The target is phosphoribosylglycinamide formyltransferase from the Terrabacteria group, possibly just one domain of it.

Target sequence: MDVKYELKSLIAKKASSLKKVCEILGHRKNEQVSPNNITNKLRRKTIKFEEVQDILDVLDYHIEFVENKR

Starting nanobody, numbered sequentially along the chain: QVQLVESGGSLVQPGGSLRLSCAASGRTSILNRMGWFRQAPGKEREFVAAINLDLGTTNYADSAKGRFTLSRDNTKNTVYLQMNSLKPDDTAVYYCAAALRAGRYGSAEDYDYWGQGTQVTVSS

Predicted starting complex, target first:
């Protein structure tokens, strides 16, 4: 699973953009959220799990942990 | 911390309409979703409708589609449930709920805050 590819796919499915997602996040956090910083973290594979969760919340997705079948 | 206060529950005749309101207060900027659930006596709490506060996307239970409309006031952290063509089966306590994170919109366990409920009675 590649986080960069998956997030780009989900943004496209919602007919949105990383810029728009970051605007929503900035408003929710009352701070600036830079699309370029997020893009750099995705390219460098340094994005935090919690940052991915915040993006997914805006896109109406969530992460589930599924136990392996026995 | 978030508080939810429902209003608008009433007694109505079959075929009538009601508009429920839910006002959110406190740290409302952290909310991802608001929605409505209902519980009739002797039944489990069931999903009615929900709205994603970031995208504005709405989802409805099958029993609500075509009759109920969920909307929000962009200026006041308030959601409304417009209920038309009411049936006796719609009789229940209606609860407003809010979630901090995206999750399963129809699953009560994925909601973090709950109102006290407002009674809707549709008399036959």
């Amino acid at each position: 699973m590649d986080v960069k590819y998956e997030l780009k796919s989900l943004i496209a499915k919602k007919a949105s953009s990383l810029k728009k997602v970051c605007e929503i996040l900035g408003h929710r956090k009352n701070e600036q959220v830079s699309p370029n910083n997020i893009t750099n973290k995705l390219r460098r594979k340094t994005i935090k799990f919690e940052e991915v969760q915040d993006i997914l919340d805006v896109l109406d997705y969530h992460i589930e942990f599924v136990e392996n079948k026995r | 911390q978030v508080q939810l206060v429902e209003s608008g529950g009433s007694l109505v005749q079959p075929g009538g309409s009601l508009r429920l309101s839910c006002a959110a207060s406190g740290r409302t900027s952290i909310l991802n979703r608001m929605g409505w659930f209902r519980q009739a006596p002797g039944k489990e709490r069931e999903f009615v409708a929900a709205i994603n506060l970031d995208l504005g996307t709405t989802n409805y239970a099958d029993s609500a589609k075509g009759r109920f409309t969920l909307s929000r006031d962009n200026t006041k952290n308030t959601v409304y449930l417009q209920m038309n063509s009411l049936k006796p089966d719609d009789t229940a306590v209606y609860y407003c709920a809010a979630a901090l994170r995206a999750g399963r919109y129809g699953s009560a366990e994925d909601y973090d805050y709950w109102g006290q409920g407002t009674q809707v009675t549709v008399s036959s």

Every structure here was computed, and every statement about binding is a prediction drawn from those structures rather than a measurement.

The first variant, L100Y/R101G in the nanobody's CDR3, scored below the starting design. L100 had only grazed the target, but R101 had formed salt bridges with the target's D54 and D57 and hydrogen bonds with its Q53. Glycine can do none of that side-chain work, and the model found no convincing placement for the variant. Losing the arginine was the likelier cause, though the tyrosine may have contributed.

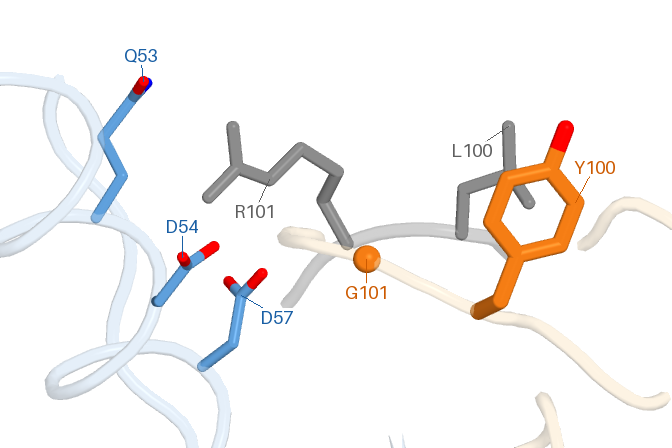
L100Y/R101G near the target's Q53, D54 and D57, with old side chains in gray, new ones in orange and target residues in blue. Here and below, any dashes link polar atoms that lie close in one sampled model; the text follows the consensus of the predictions, so the two can differ.

R33I, in CDR1, was predicted to be harmful. R33 had paired its positive charge with the target's D60, and with isoleucine there the complex could not be modelled with confidence. A hydrocarbon side chain presumably gave that carboxylate nothing in return for the lost salt bridge.

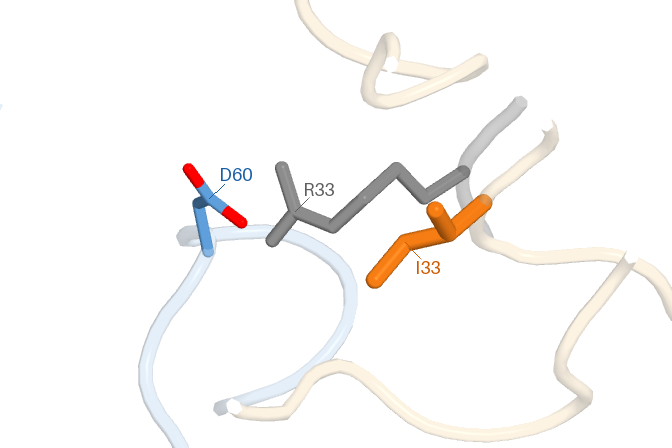
R33I beside the target's D60.

R101T/A102K in CDR3 was also a poorer predicted binder, with no reliable docking. Threonine lacks the reach and charge that R101 had brought to the target's aspartates. A102 had nestled against the target's D57 and D60, hydrogen-bonding to D57 through its backbone, and lysine may have been too long for that spot. Either replacement could have been responsible.

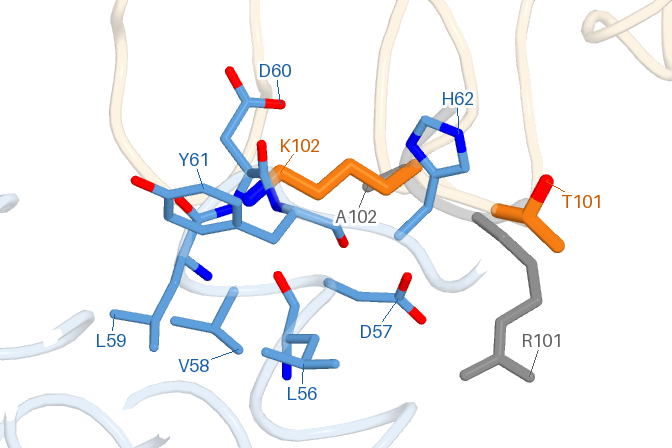
R101T/A102K laid onto the starting design's pose, with target residues L56 through H62.

R104D, further along CDR3, was expected to reduce affinity. R104 had only brushed the target's H62 and E64, yet the variant had no dependable binding mode. Such light contacts explain little, although a negative charge near E64 may have been unwelcome.

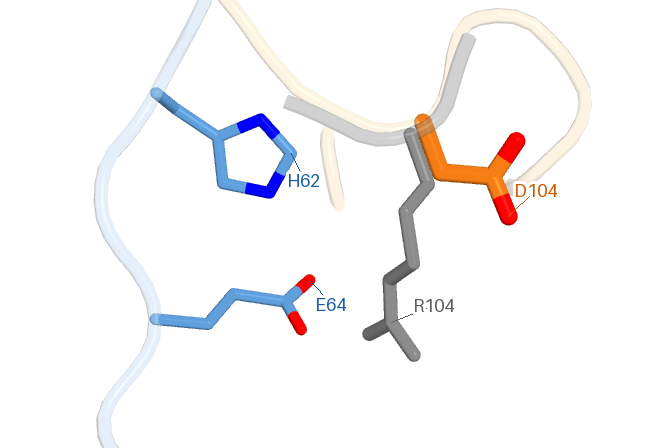
R104D near the target's H62 and E64.

D54G, in CDR2, scored far above the starting design and became the baseline. The nanobody's D54 had lain against the target's I24 and V58 and formed a salt bridge with its R28, whereas glycine hardly reached any of them. The binder's I30 also lost its backbone hydrogen bond to R28.

In exchange, the binder's N32 settled against the target's D57, N52 gained a hydrogen bond to that residue's backbone, and L55 reached the target's S16. Holding a carboxylate against hydrophobic side chains may have cost more than the salt bridge repaid, and removing it apparently let the loops seat better.

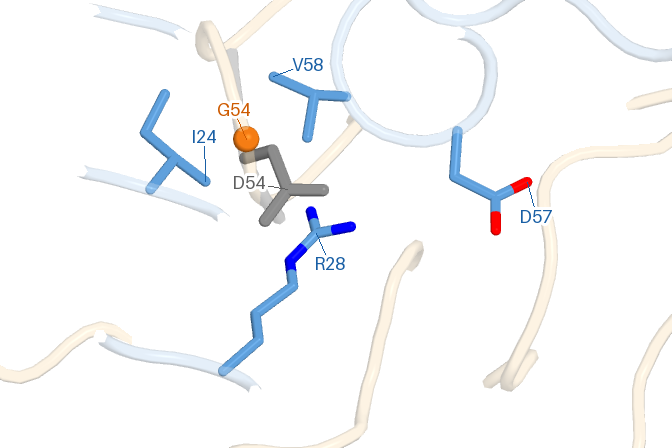
D54G with the target's I24, R28, D57 and V58.

G103I in CDR3 was a much poorer predicted binder than the new baseline. The glycine had lightly touched the target's H62, while isoleucine made no consistent contact, and the contacts just gained by the binder's N32, N52 and L55 disappeared. A branched side chain may have denied the loop a shape that glycine allows.

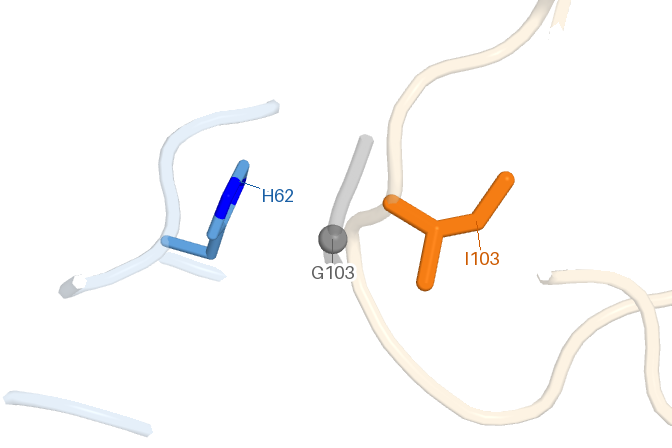
G103I next to the target's H62.

N52Y/G54L in CDR2 was predicted to be very harmful, and the model could not settle on a complex. N52 had hydrogen-bonded to the target's D60 and the backbone of its D57, a job suited to a short amide and hard for tyrosine to copy. Leucine also put bulk back at position 54. Crowding was plausible at either site.

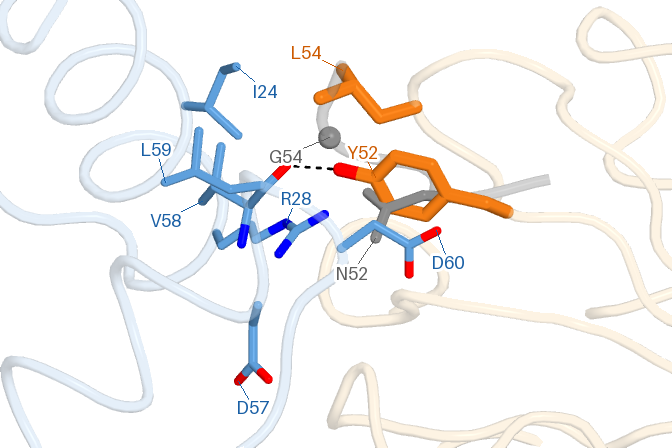
N52Y/G54L with the target's I24, R28 and D57 through D60.

With A102H in CDR3, the nanobody was far less likely to bind, by the model, and no trustworthy pose emerged. Alanine had fitted closely against the target's D57 and D60, and an imidazole ring probably could not be accommodated while the backbone kept its hydrogen bond to D57.

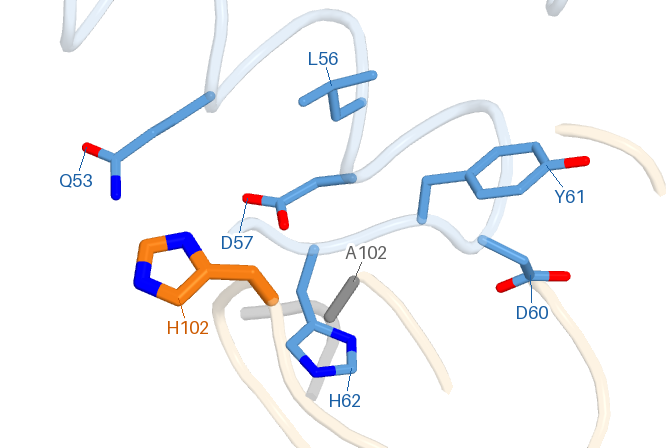
A102H among the target's Q53, D57, D60 and H62.

R101N/R104H, both in CDR3, scored far below the baseline. R101 had rested against the target's Q53 and formed a salt bridge with its D57, which the shorter, neutral asparagine only skimmed. H104 lost the arginine's faint contact with the target's H62 and E64, and the gains at binder positions 32, 52 and 55 vanished again. Position 101 gave up more, but the two effects could not be separated.

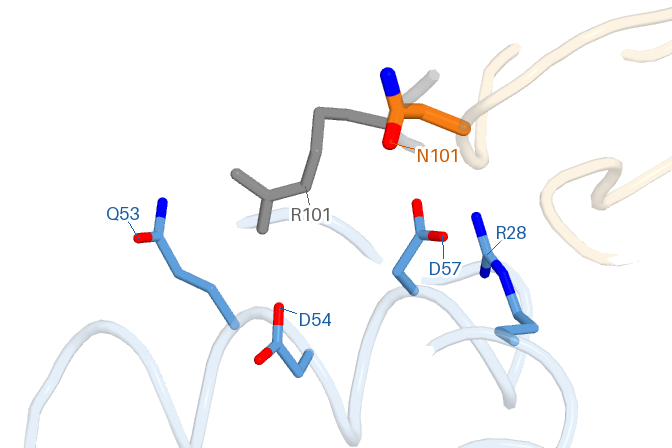
R101N near the target's R28, Q53, D54 and D57.

N32E/R101K, spanning CDR1 and CDR3, was expected to reduce affinity sharply and yielded no credible complex. N32 had hydrogen-bonded to the backbone of the target's D57, so glutamate would have brought one negative charge up to another. Lysine kept the charge of R101 but not its flat guanidinium group. Both were possible culprits.

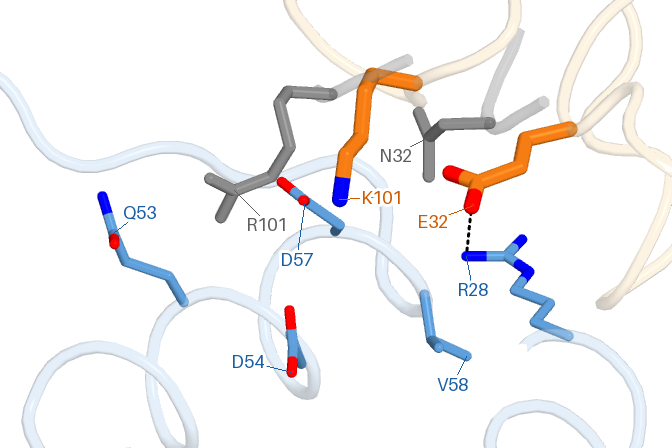
N32E/R101K with the target's R28, Q53, D54, D57 and V58.

N59D in CDR2 was predicted to be harmful. The binder's N59 had hydrogen-bonded to the target's D60, and aspartate made no lasting contact, probably because the carboxylates repelled each other. The binder's Y105 picked up a hydrogen bond to D60, but N52 lost its close fit there and its bond to the target's D57 backbone.

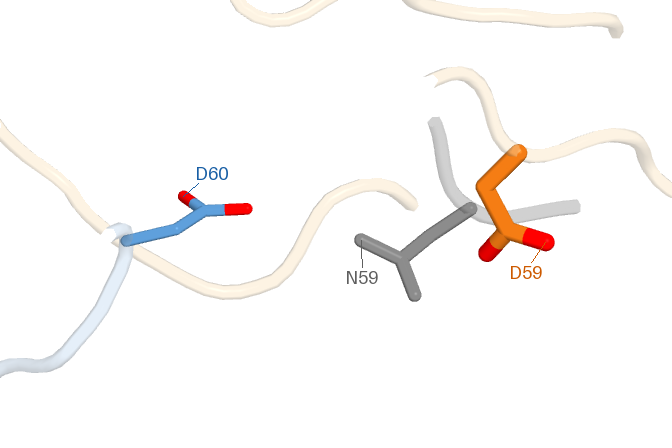
N59D beside the target's D60.

R101K on its own scored far below the baseline. Lysine made only glancing contact with the target's D57, losing both the salt bridge and the contact with Q53. The binder's S29 came to rest on the target's H27, but N32, N52 and L55 each gave up a contact. Positive charge was evidently not enough, and arginine's longer reach and ability to donate hydrogen bonds in several directions probably mattered.

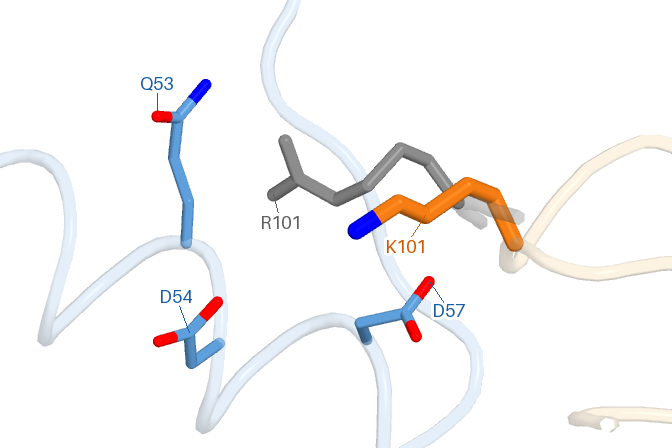
R101K with the target's Q53, D54 and D57.

N32I/A102G, in CDR1 and CDR3, was less likely to bind, by the model. Isoleucine lay against the target's R28 and D57 without the asparagine's hydrogen bond. Glycine kept the backbone bond to D57 but lost the snug fit of alanine's methyl group. Nearby, the binder's N52 let go of D60 and moved its hydrogen bond from the target's D57 backbone to that of V58. This suggested a shifted pose, for which neither replacement could be singled out.

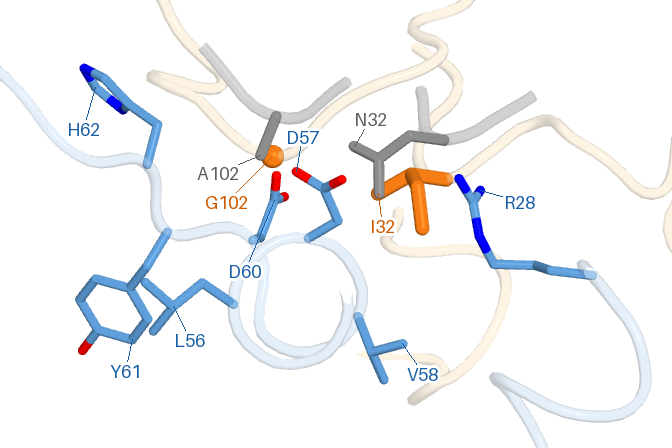
N32I/A102G with the target's R28, D57, V58 and D60.

S29L/N32R in CDR1 was expected to enhance affinity and became the baseline, with D54G retained. Leucine, like serine before it, made only light contact with the target's H27. R32 traded the asparagine's hydrogen bond for a salt bridge with the target's D57, though it also pressed against the like-charged R28, and the binder's A102 lost contact with D60. The salt bridge may have outweighed these costs, but the leucine's share was unknown.

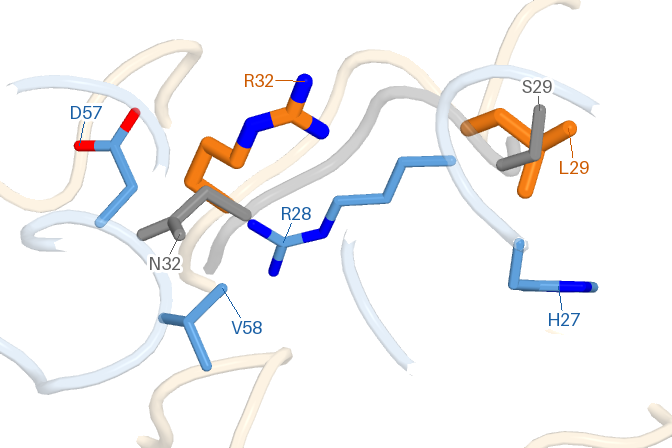
S29L/N32R with the target's H27, R28, D57 and V58.

R32V, at the same CDR1 site, was a better predicted binder still and was carried forward. Valine gave up the salt bridge and simply sat against the target's D57. The like-charge encounter with the target's R28 was gone, and the binder's A102 regained its contact with D60. Between two opposite charges, a compact neutral side chain seemed to serve better than a long one attracted to one and repelled by the other.

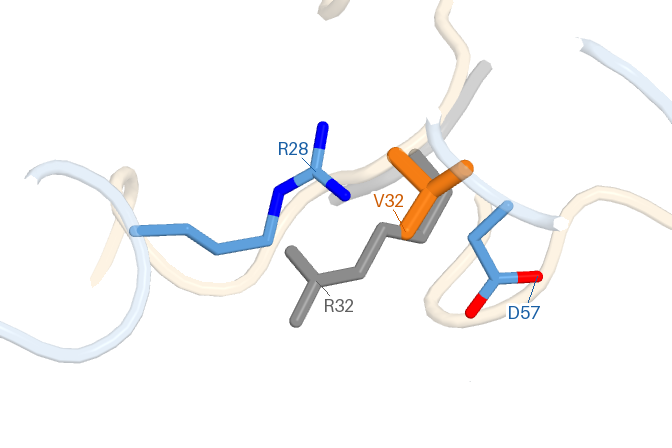
R32V between the target's R28 and D57.

L55F/D110Y, in CDR2 and CDR3, scored below this baseline. L55 had fitted among the target's K14, S16, I24, V58 and L59, whereas phenylalanine left K14 and L59 and reached K20 and V21. Y110 just brushed the target's H62 and E64, where the aspartate had made no regular contact. The binder's R104 gained a salt bridge with E64, while its T57 lost touch with D60. The added contacts did not add up to a better design.

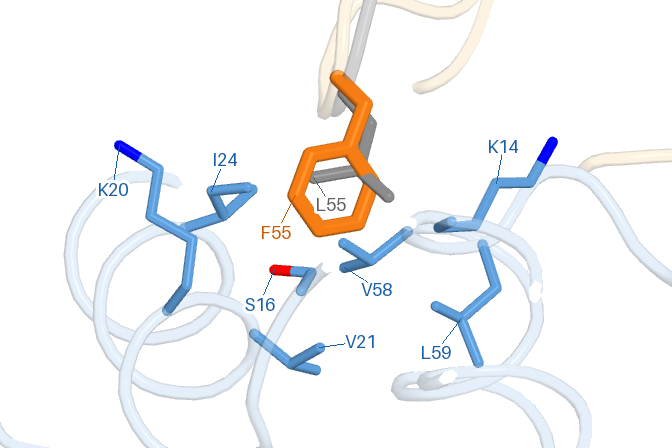
L55F with the target's K14, S16, K20, V21, I24, V58 and L59.

L55F alone was likewise predicted to be harmful, so the loss did not require D110Y. This time the ring kept the target's L59, but again exchanged K14 for K20 and V21. The contacts offered no clear explanation, although leucine's smaller, more flexible side chain may have matched this largely hydrophobic patch better.

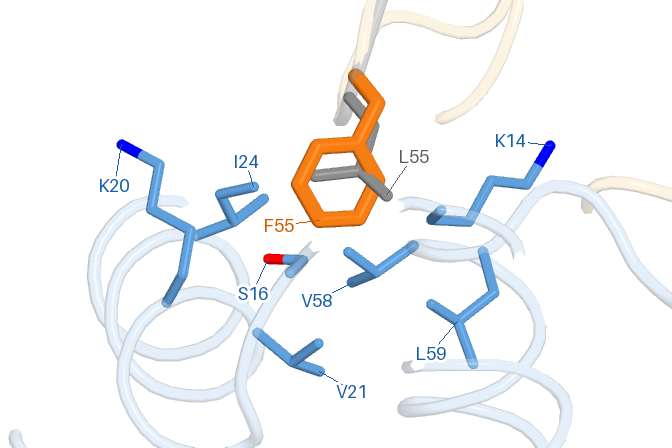
L55F as a single replacement, among the target's K14, S16, K20, V21, I24, V58 and L59.

V32L in CDR1 was expected to reduce affinity greatly. Valine had leaned on the target's D57, and leucine extended to R28 as well, while the backbones of the binder's I30 and L100 formed hydrogen bonds with that arginine. Meanwhile, the binder's N52 lost its bond to the D57 backbone, and its L55 and T57 parted from the target's S16 and D60, respectively. The extra carbon apparently shifted the nanobody toward R28 at the expense of CDR2.

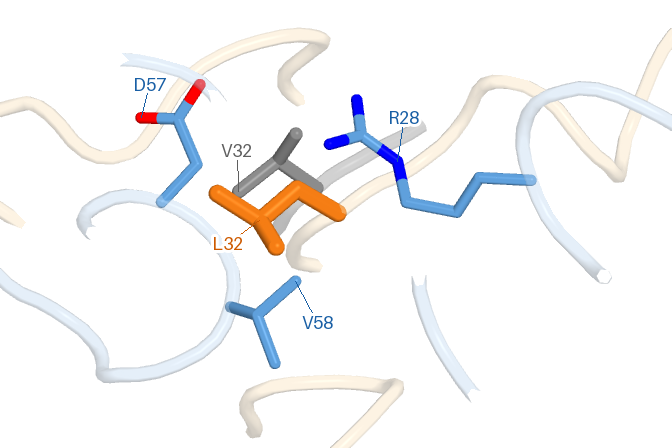
V32L with the target's R28, D57 and V58.

R101K, tried on the current baseline, was again a far poorer predicted binder. Here arginine had formed salt bridges with the target's D54 and D57 and a hydrogen bond to the backbone of its Q53. Lysine kept only a fleeting contact with D57, so the CDR1 changes had not made the arginine dispensable.

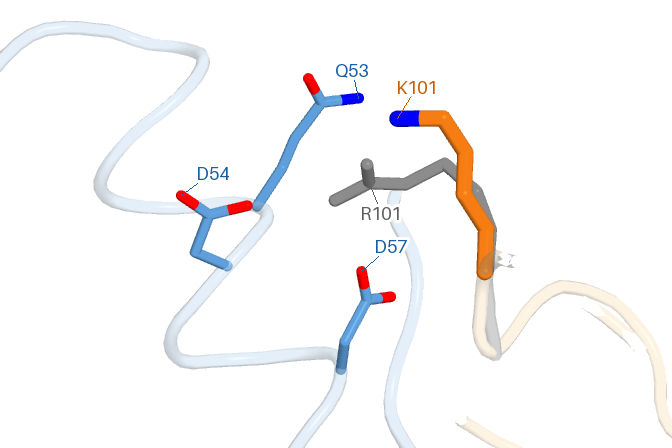
R101K in the V32 background, with the target's Q53, D54 and D57.

The best design overall carried S29L/N32V/D54G. It scored far above the starting nanobody, although its predicted interface was only moderately confident.

Final sequence: QVQLVESGGSLVQPGGSLRLSCAASGRTLILVRMGWFRQAPGKEREFVAAINLGLGTTNYADSAKGRFTLSRDNTKNTVYLQMNSLKPDDTAVYYCAAALRAGRYGSAEDYDYWGQGTQVTVSS

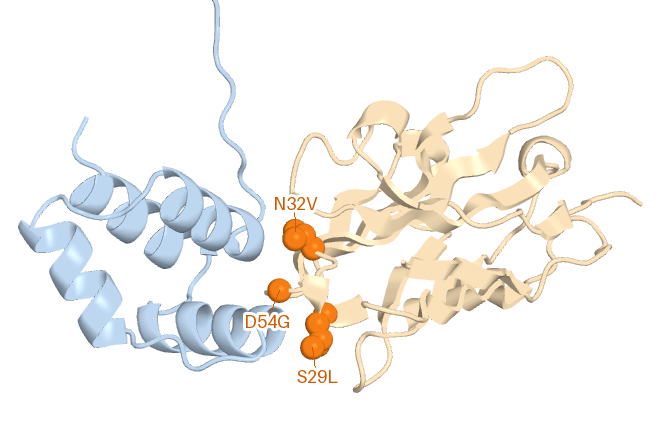
The whole final complex, with the target in pale blue, the binder in pale orange and the side chains that differ from the start as orange spheres.

The predictions favored a binder built around the target's acidic D54, D57 and D60. That meant arginine at binder position 101 to engage D54 and D57, with lysine no substitute, and arginine at 33 to pair with D60. Asparagine at 52 offered hydrogen bonds to D60 and the D57 backbone, with the binder's T57 also resting on D60. Leucine at 55 covered the patch around the target's I24, V58 and L59. Leucine at 29 lay against the target's H27, though its benefit was never isolated.

Elsewhere the model preferred small side chains: valine at binder position 32, glycine at 54, and alanine and glycine at 102 and 103, whose backbones bonded to the target's D57 and H62. It disfavored acidic residues at 54, 59 and 104, leucine at 32, phenylalanine at 55 and bulk at 102 or 103. Contacts with the target's R28 were not worth pursuing for their own sake, since both improving single replacements gave up a close interaction with it.